# Refining a nanobody against a psyllid acetylhydrolase subunit

The most distinctive residue at this site is a glutamate that projects from a target helix and meets all three CDR loops of the starting nanobody. The target is the platelet-activating factor acetylhydrolase IB subunit beta-like protein from Psyllidae, possibly just one domain of it. Every structure and binding effect here is a computed estimate, and nothing has been measured.

Target sequence: MSQHEQHLLLAKESEPDVIFIGDTVLNYLGQTQTWRELFEPLHCINFSIGFEKIQNTLWRIEDGILDNIKPKVVVILVGSNNVSDSPENIADGIIELVRVVQSKLPSAYIVLTELLPRGRNRNPLWEKFFAVNKLLK

Starting nanobody: QVQLQESGGGLVQPGGSLRLSCAASGTTVKNSYLGWYRQAPGKERELVASILSRGSTFYAESVEGRFTISRDNVKNTLYLQMNSLKPEDTAMYYCRDIYRKSWGQGTQVTVSS

The two are predicted to dock like this:
């Protein structure tokens, strides 16, 4: 059973107050002791899948992971793997994802998280993520 | 009532090109979230390319650099330009209005020597 299929089942059987939608960064958060101690007791579900690009996350939402839940808060961090896309393309993809989430969950409060720097030192990817974050204002 | 009609498929040799068209009615392609999907025999339908409401485009890794999605707002038509075609691109190709979950009937692309 794929991780997406597991998430679809979980969504049908749960009433989460907070959900997380993301890729590698948020997926790793869900594997930490911090997640188990602080977020699970608060009725949080992490729908993040590692190594996804924005277009993959958009597809999963359209495939129904949000259709049977009414969370109060949605935390979003996507785009970290779209390394070949322009900053404008990444920003547009993030904006579209937020619009889809808002359309499916009109009462939810959306927390859009900035892209995080990757690598030890300032590098071209760091500059790309900075540009995306600036476009999202 | 959204209707989507694909055309432009056919038989082509490896390395060849095709342009698929998807004529839309009951909706406009301008500012819509649209995509091309494909389904090979015995496989699940997969996203190939999408064009977002703001015009940005995204591609599956398997077609990046070879395929280009675009739209013509005057003709109300979505396109998929397919270059450097490979046998593994053989599939039924569908266009979709993703927000309305509408599908076209499909057009067959066969890449064979």
């Amino acid at each position: 059973m794929s991780q997406h299929e597991q998430h679809l089942l979980l969504a049908k059987e749960s009433e989460p107050d907070v959900i997380f939608i993301g890729d590698t960064v948020l997926n790793y958060l869900g594997q930490t002791q911090t997640w188990r101690e602080l977020f699970e007791p608060l009725h949080c579900i992490n729908f993040s899948i590692g190594f996804e690009k924005i277009q993959n996350t958009l597809w999963r939402i359209e495939d129904g992971i949000l259709d049977n839940i009414k969370p109060k808060v949605v935390v979003i961090l996507v785009g970290s793997n779209n390394v070949s896309d322009s900053p404008e393309n990444i920003a547009d993809g993030i904006i579209e994802l937020v619009r889809v989430v808002q359309s499916k969950l009109p009462s939810a409060y959306i927390v859009l998280t900035e892209l995080l720097p990757r690598g030890r030192n300032r590098n071209p990817l760091w500059e790309k993520f900075f540009a995306v974050n600036k476009l999202l204002k | 009532q959204v209707q989507l009609q694909e055309s432009g498929g056919g038989l082509v040799q490896p390395g060849g090109s095709l342009r698929l068209s998807c004529a839309a009615s009951g909706t406009t392609v301008k500012n819509s979230y649209l995509g091309w999907y494909r389904q090979a025999p015995g496989k699940e339908r997969e996203l190939v390319a999408s064009i977002l409401s703001r015009g940005s485009t995204f591609y599956a890794e398997s077609v990046e650099g070879r395929f280009t999605i675009s739209r013509d707002n005057v003709k109300n038509t979505l396109y998929l330009q397919m270059n450097s075609l490979k046998p593994e691109d053989t599939a039924m190709y569908y266009c979709r209005d993703i927000y309305r979950k509408s599908w076209g009937q499909g057009t067959q692309v066969t890449v064979s020597s």

That glutamate is the target's Glu96. Numbering runs sequentially along each chain and follows no antibody scheme. Each candidate is built on the best design so far, called the template, and compared with it.

## Candidate 1

With serine in place of Arg54 and tyrosine in place of Phe58, both in CDR2, predicted binding is sharply reduced. In the template, Arg54 forms a salt bridge with the target's Asp92, while Phe58 rests against the target's Gln55, Asp85, Asn89 and Gly93. The variant has no reliable binding geometry to inspect. Losing the charge pair or accommodating the new hydroxyl could be responsible, and the starting design remains the template.

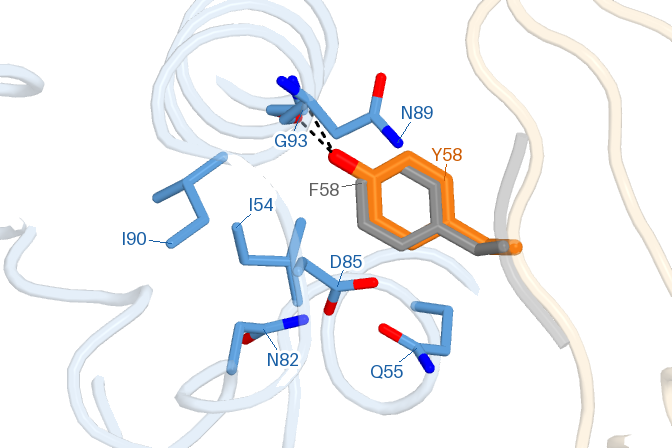
Tyrosine in place of Phe58 near the target's Gln55, Asp85, Asn89 and Gly93, with the old side chain gray, the new one orange and target residues blue. Each close-up shows one of several predicted models, with close polar atoms joined by dashes; the text goes by what most predictions agree on, which may be fewer bonds.

## Candidate 2

Lysine in place of Leu52 and threonine in place of Ser56 make a much poorer predicted binder. These CDR2 positions have different jobs: Leu52 leans on the target's Glu96, and Ser56 hydrogen-bonds to its Asn89 and Asp92. Lysine might seem a natural partner for glutamate, and threonine keeps a hydroxyl, yet no convincing complex emerges. Burying a charge or crowding the serine's position are both possible explanations.

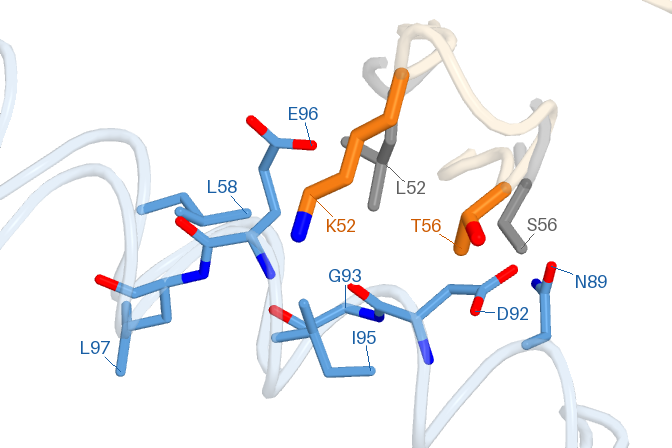
Lysine in place of Leu52 and threonine in place of Ser56, laid onto the template's pose beside the target's Asn89, Asp92 and Glu96.

## Candidate 3

Glutamate in place of Arg54, on its own, comes out far behind in the prediction. The arginine sits between opposite charges on the target, attracted to Asp92 and close to the positive Arg99. Reversing its charge could suit Arg99, but it replaces the Asp92 salt bridge with likely repulsion. The nanobody is no longer placed with any certainty, which suggests that Asp92 is the neighbor that matters more.

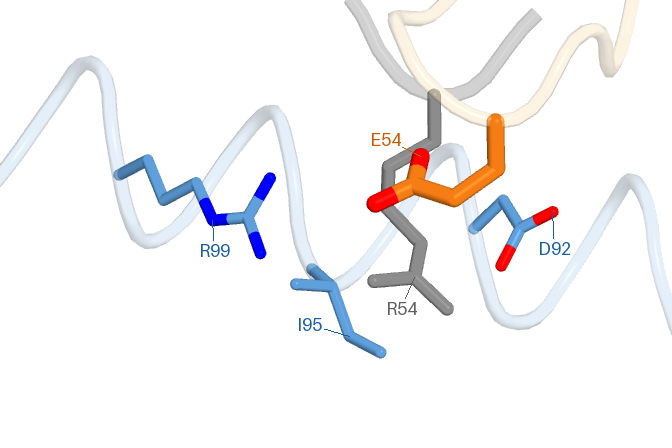
Glutamate in place of Arg54, with the target's Asp92, Ile95 and Arg99.

## Candidate 4

The calculation strongly disfavors tyrosine in place of Arg54 combined with arginine in place of Phe58. CDR2 loses its charge pair with the target's Asp92, and a flexible, charged chain replaces the ring lying over the target's Gly93. Glycine leaves an exposed stretch of helix that a flat ring can cover well. Either loss could matter, and there is no dependable model of the complex to tell them apart.

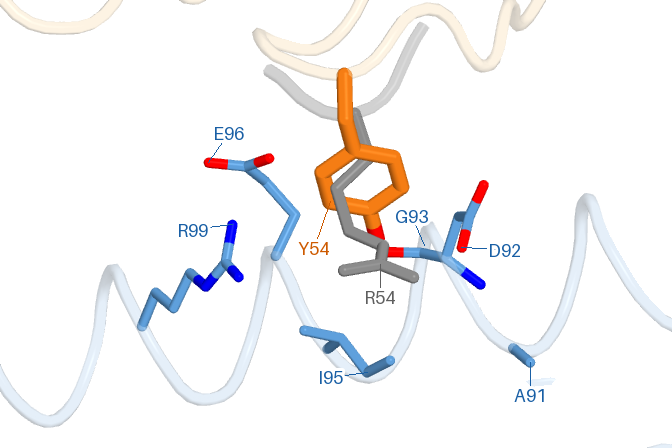
Tyrosine in place of Arg54, laid onto the template's pose near the target's Asp92, Ile95 and Arg99.

## Candidate 5

Threonine in place of Ser53 in CDR2 improves predicted binding. Serine hydrogen-bonds to the target's Glu96 and Arg99, and its backbone also bonds to Glu96. Threonine preserves all of this and adds packing against Glu96, presumably through its extra methyl group.

Elsewhere, the binder's Glu64 gains a salt bridge to the target's Lys53, and the binder's Arg54 no longer sits close to the target's Arg99. The gain belongs to this mutation, though some of it may be indirect. This candidate becomes the template.

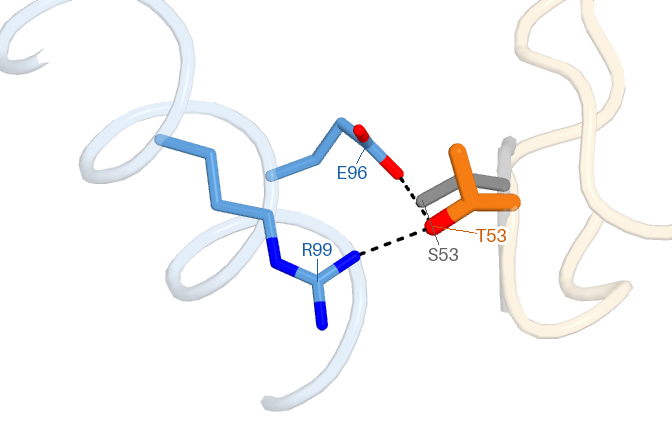
Threonine in place of Ser53, alongside the target's Glu96 and Arg99.

## Candidate 6

Tyrosine in place of Phe58, with serine in place of Ile98 in CDR3, comes out ahead in the prediction. The ring stays against the target's Gln55 and Gly93, gives up Asp85, and now reaches Ile54 and hydrogen-bonds to the backbone of Asn89. Ser98 only grazes the target's Glu62, where isoleucine made fuller contact.

The binder's Tyr99 also spreads onto the target's Arg99 and Ser103. On the other hand, Thr53 loses its bond to that arginine, and the binder's Glu64 moves away from both Lys53 and Asp85 on the target. The new backbone bond is an appealing explanation, but the mutations are not separated. Both are carried forward.

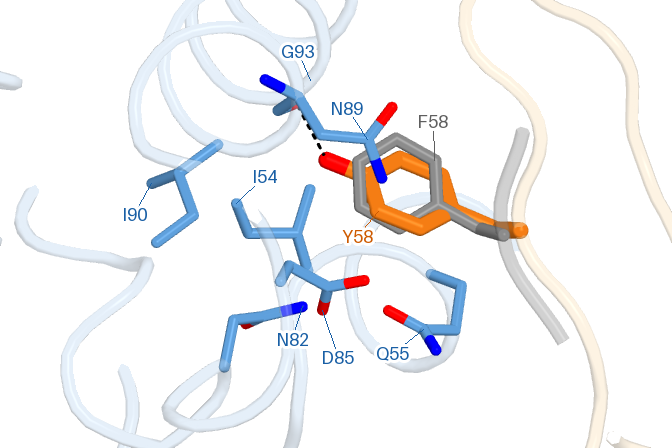
Tyrosine in place of Phe58, among the target's Ile54, Gln55, Asn89 and Gly93.

## Candidate 7

Asparagine in place of Tyr58 and leucine in place of Tyr59 give a far poorer predicted binder. Of these CDR2 tyrosines, Tyr58 covers the target's Ile54, Gln55 and Gly93, whereas Tyr59 only brushes Gln55. The variant yields no trustworthy arrangement. Position 58 is the likelier cause, since asparagine can hydrogen-bond but is too small to replace the ring's surface.

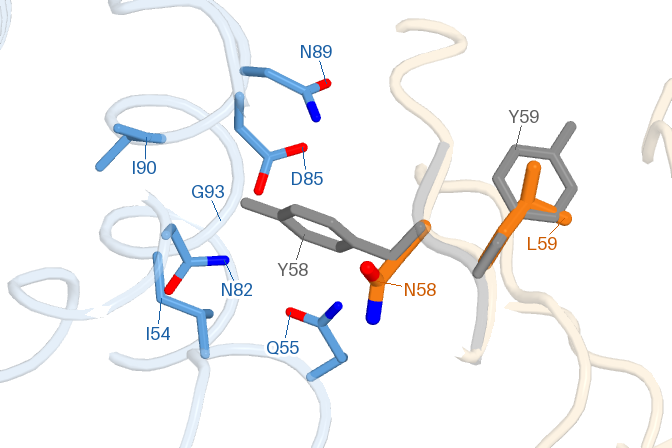
Asparagine in place of Tyr58 and leucine in place of Tyr59, laid onto the template's pose near the target's Ile54, Gln55, Asn89 and Gly93.

## Candidate 8

Predicted binding is greatly reduced by valine in place of Ser56 together with phenylalanine in place of Tyr58. Each mutation removes a hydroxyl from beside the target's Asn89, and valine also cannot supply serine's hydrogen bond to the target's Asp92. No clear docking results. Earlier templates hold their position with Phe58, so suspicion falls more on valine, a branched, nonpolar group in a polar spot.

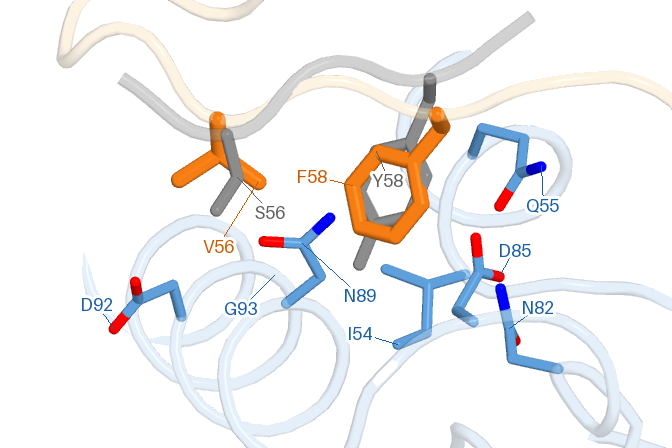
Phenylalanine in place of Tyr58 and valine in place of Ser56, with the target's Gln55, Asn89, Asp92 and Gly93.

## Candidate 9

With leucine in place of Arg54 and histidine in place of Ser56, the design comes out behind in the prediction. Leucine still touches the target's Asp92 but loses the salt bridge and the contact with Ile95. Histidine keeps a hydrogen bond to the target's Asn89 and lets go of Asp92.

The effects spread to neighbors. The binder's Tyr58 gains contact with the target's Leu58 but loses Gly93 and the Asn89 backbone bond, and the binder's Leu52 also leaves Asp92. The likely problem is a looser hold on this whole stretch of helix.

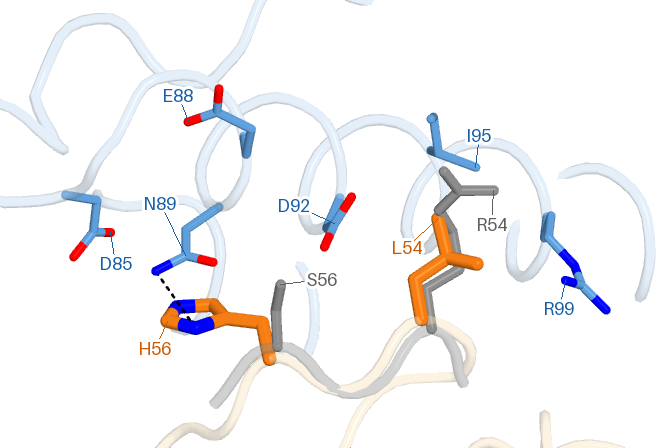
Histidine in place of Ser56 and leucine in place of Arg54, near the target's Asn89, Asp92 and Ile95.

## Candidate 10

Serine in place of Arg54, plus asparagine in place of Lys101 in CDR3, leaves predicted binding essentially unchanged. Serine trades the salt bridge with the target's Asp92 for a hydrogen bond. Asn101 makes no lasting target contact, which removes the lysine's unfavorable approach to the target's Lys104. The binder's Thr53 also regains packing on Glu96 and its bond to Arg99 on the target.

The salt bridge is therefore dispensable here, although gains may be offsetting losses. Ser54 and Tyr58 coexist in this design, so their contacts do not explain candidate 1, which has a different background. The template stays as it is.

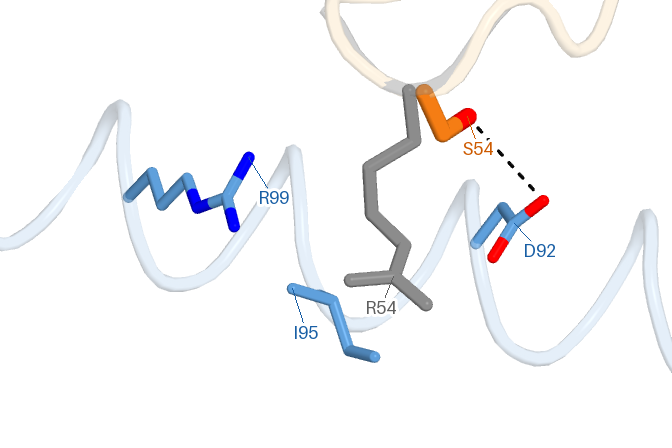
Serine in place of Arg54, beside the target's Asp92, Ile95 and Arg99.

## Candidate 11

Glutamine in place of Ser56 and phenylalanine in place of Tyr99 are heavily disfavored by the calculation. Tyr99, in CDR3, hydrogen-bonds to the target's Glu96 and lies along its Arg99, Val100 and Ser103. Phenylalanine keeps the ring but cannot make that side-chain bond. Glutamine is polar, though perhaps too long for serine's place between the target's Asn89 and Asp92. The binding mode becomes uncertain, and either mutation could be the cause.

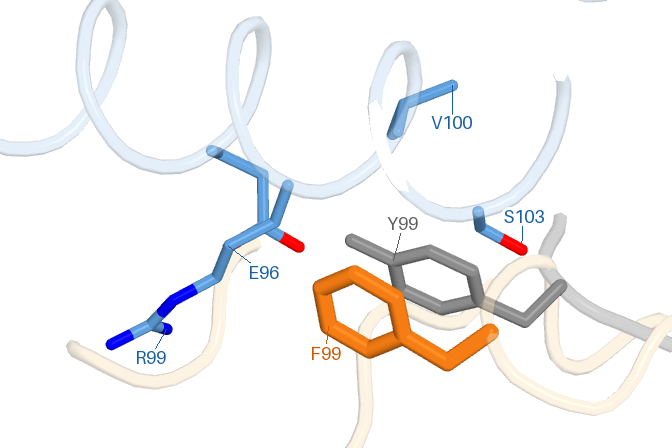
Phenylalanine in place of Tyr99, with the target's Glu96, Arg99, Val100 and Ser103.

## Candidate 12

Putting arginine in place of Tyr33 and arginine in place of Ser56 drops the design far behind in the prediction. Tyr33, in CDR1, sits against the target's Leu58, Glu96 and Val100, a partly hydrophobic patch suited to a ring. Position 56 again loses its compact hydroxyl. Although acidic target residues lie near both arginines, no credible complex forms, suggesting that opposite charge cannot make up for poor shape.

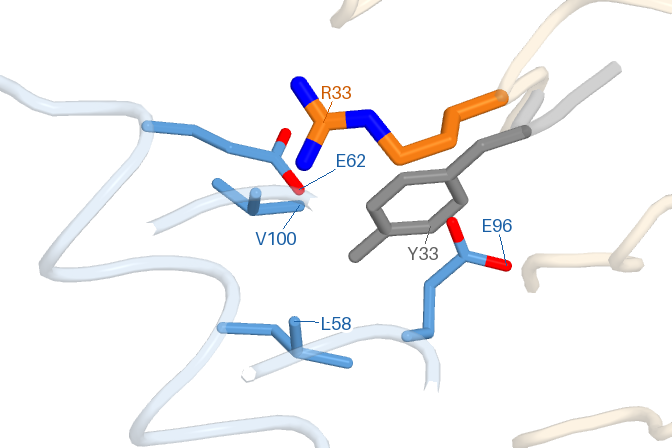
Arginine in place of Tyr33, laid onto the template's pose by the target's Leu58, Glu62, Glu96 and Val100.

## Candidate 13

Serine in place of Thr57, paired with asparagine in place of Tyr58, is a much poorer predicted binder. Thr57, in CDR2, bonds to the target's Asn89 through its backbone, which serine could in principle do too. Asparagine again removes the ring from the target's Ile54, Gln55 and Gly93. As in candidate 7, the nanobody finds no settled position, and the shared mutation points toward Asn58 without isolating it.

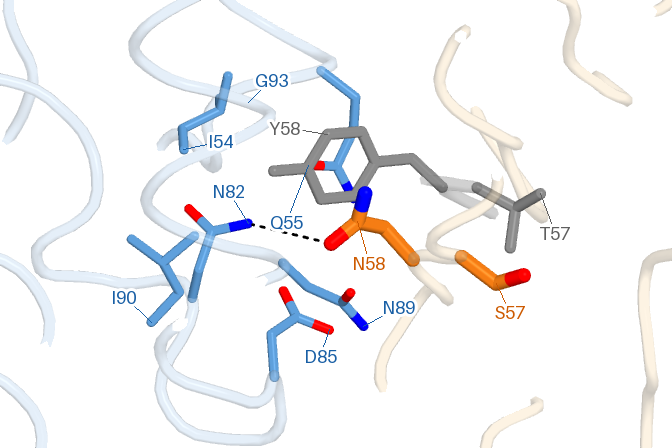
Asparagine in place of Tyr58 and serine in place of Thr57, near the target's Ile54, Gln55, Asn89 and Gly93.

## Candidate 14

Isoleucine in place of Thr57 and valine in place of Ser98 are favored by the calculation. Position 57 loses its backbone bond to the target's Asn89 and keeps only a light touch. Valine restores packing against the target's Glu62, plausibly along the nonpolar part of that side chain. The binder's framework Leu47 also gains contact with the target's Gln55, while its Leu52 leaves the target's Asp92.

The added packing may outweigh the lost bond, though neither mutation can take the credit alone. This pair enters the template.

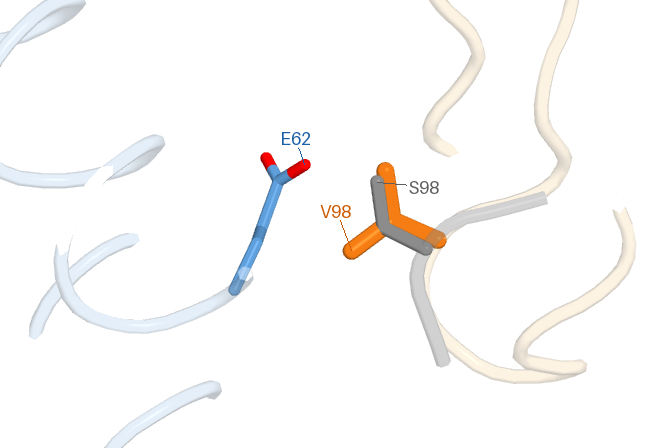
Valine in place of Ser98, next to the target's Glu62.

## Candidate 15

With tryptophan in place of Tyr33 and isoleucine in place of Tyr58, predicted binding falls steeply. In this template, Tyr33 adds a hydrogen bond with the target's Glu62 to its packing on Leu58, Glu96 and Val100. Tryptophan is bulkier and lacks the hydroxyl. Isoleucine offers neither Tyr58's flat face nor its bond to the target's Asn89 backbone. The modelled complex is unreliable, which hints that hydrophobic bulk alone is not enough for this pair of positions.

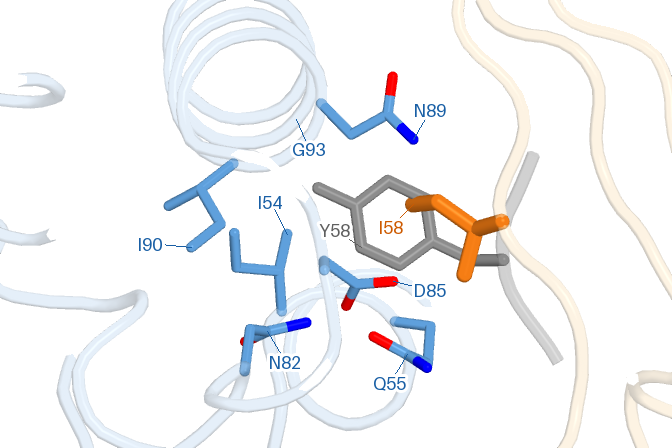
Isoleucine in place of Tyr58, among the target's Ile54, Gln55, Asn89 and Gly93.

## Candidate 16

Arginine in place of Tyr58 and phenylalanine in place of Tyr99 come out far behind in the prediction. The first removes the ring over the target's Gly93, and the second removes the hydroxyl that bonds to its Glu96. No well-defined complex remains. Both mutations also appear in earlier, heavily disfavored pairs, but neither is tested alone.

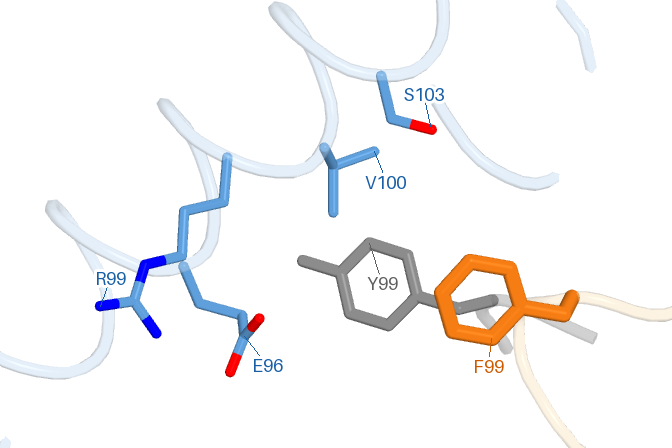
Phenylalanine in place of Tyr99, laid onto the template's pose near the target's Glu96, Arg99, Val100 and Ser103.

## What this target wants from a binder

The best design is candidate 14, which differs from the start by Thr53, Ile57, Tyr58 and Val98. It is a much better predicted binder than the starting nanobody, although its modelled interface is only moderately certain.

Final nanobody: QVQLQESGGGLVQPGGSLRLSCAASGTTVKNSYLGWYRQAPGKERELVASILTRGSIYYAESVEGRFTISRDNVKNTLYLQMNSLKPEDTAMYYCRDVYRKSWGQGTQVTVSS

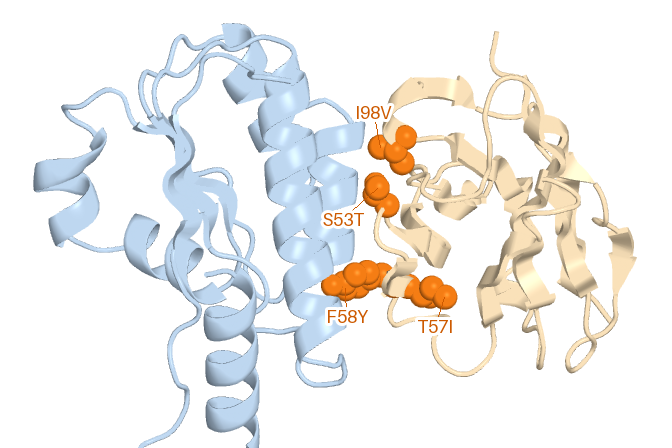
The whole final complex, with the target pale blue, the binder pale orange and side chains that differ from the start as orange spheres.

The predictions favor surrounding the target's Glu96 with both hydrogen bonds and packing, supplied by the binder's Tyr33, Leu52, Thr53 and Tyr99. Threonine at 53 is the only gain traced to a single mutation.

Along the target's Asn89, Asp92 and Gly93, they favor a small hydroxyl at binder position 56 and an aromatic ring at 58, with tyrosine able to reach the target's backbone. Position 54 suits a hydrogen-bond donor for Asp92: arginine, or serine in the right background. Isoleucine at 57 and valine at 98 are favored as a pair.

In the final model, the target's Glu62 meets the binder's Val98, hydrogen-bonds to its Tyr33 and Tyr37, and forms a salt bridge with its Arg96. Framework residues Tyr37, Arg45 and Trp103 cover the target's Trp59, though none of them is mutated here.

The clearest thing to avoid is a negative charge at binder position 54. The calculation also disfavors every candidate that replaces Ser56, puts a nonaromatic residue at 58, or changes Leu52, Tyr33 or Tyr99. Those warnings all come from paired mutations, so they are less certain for any one position.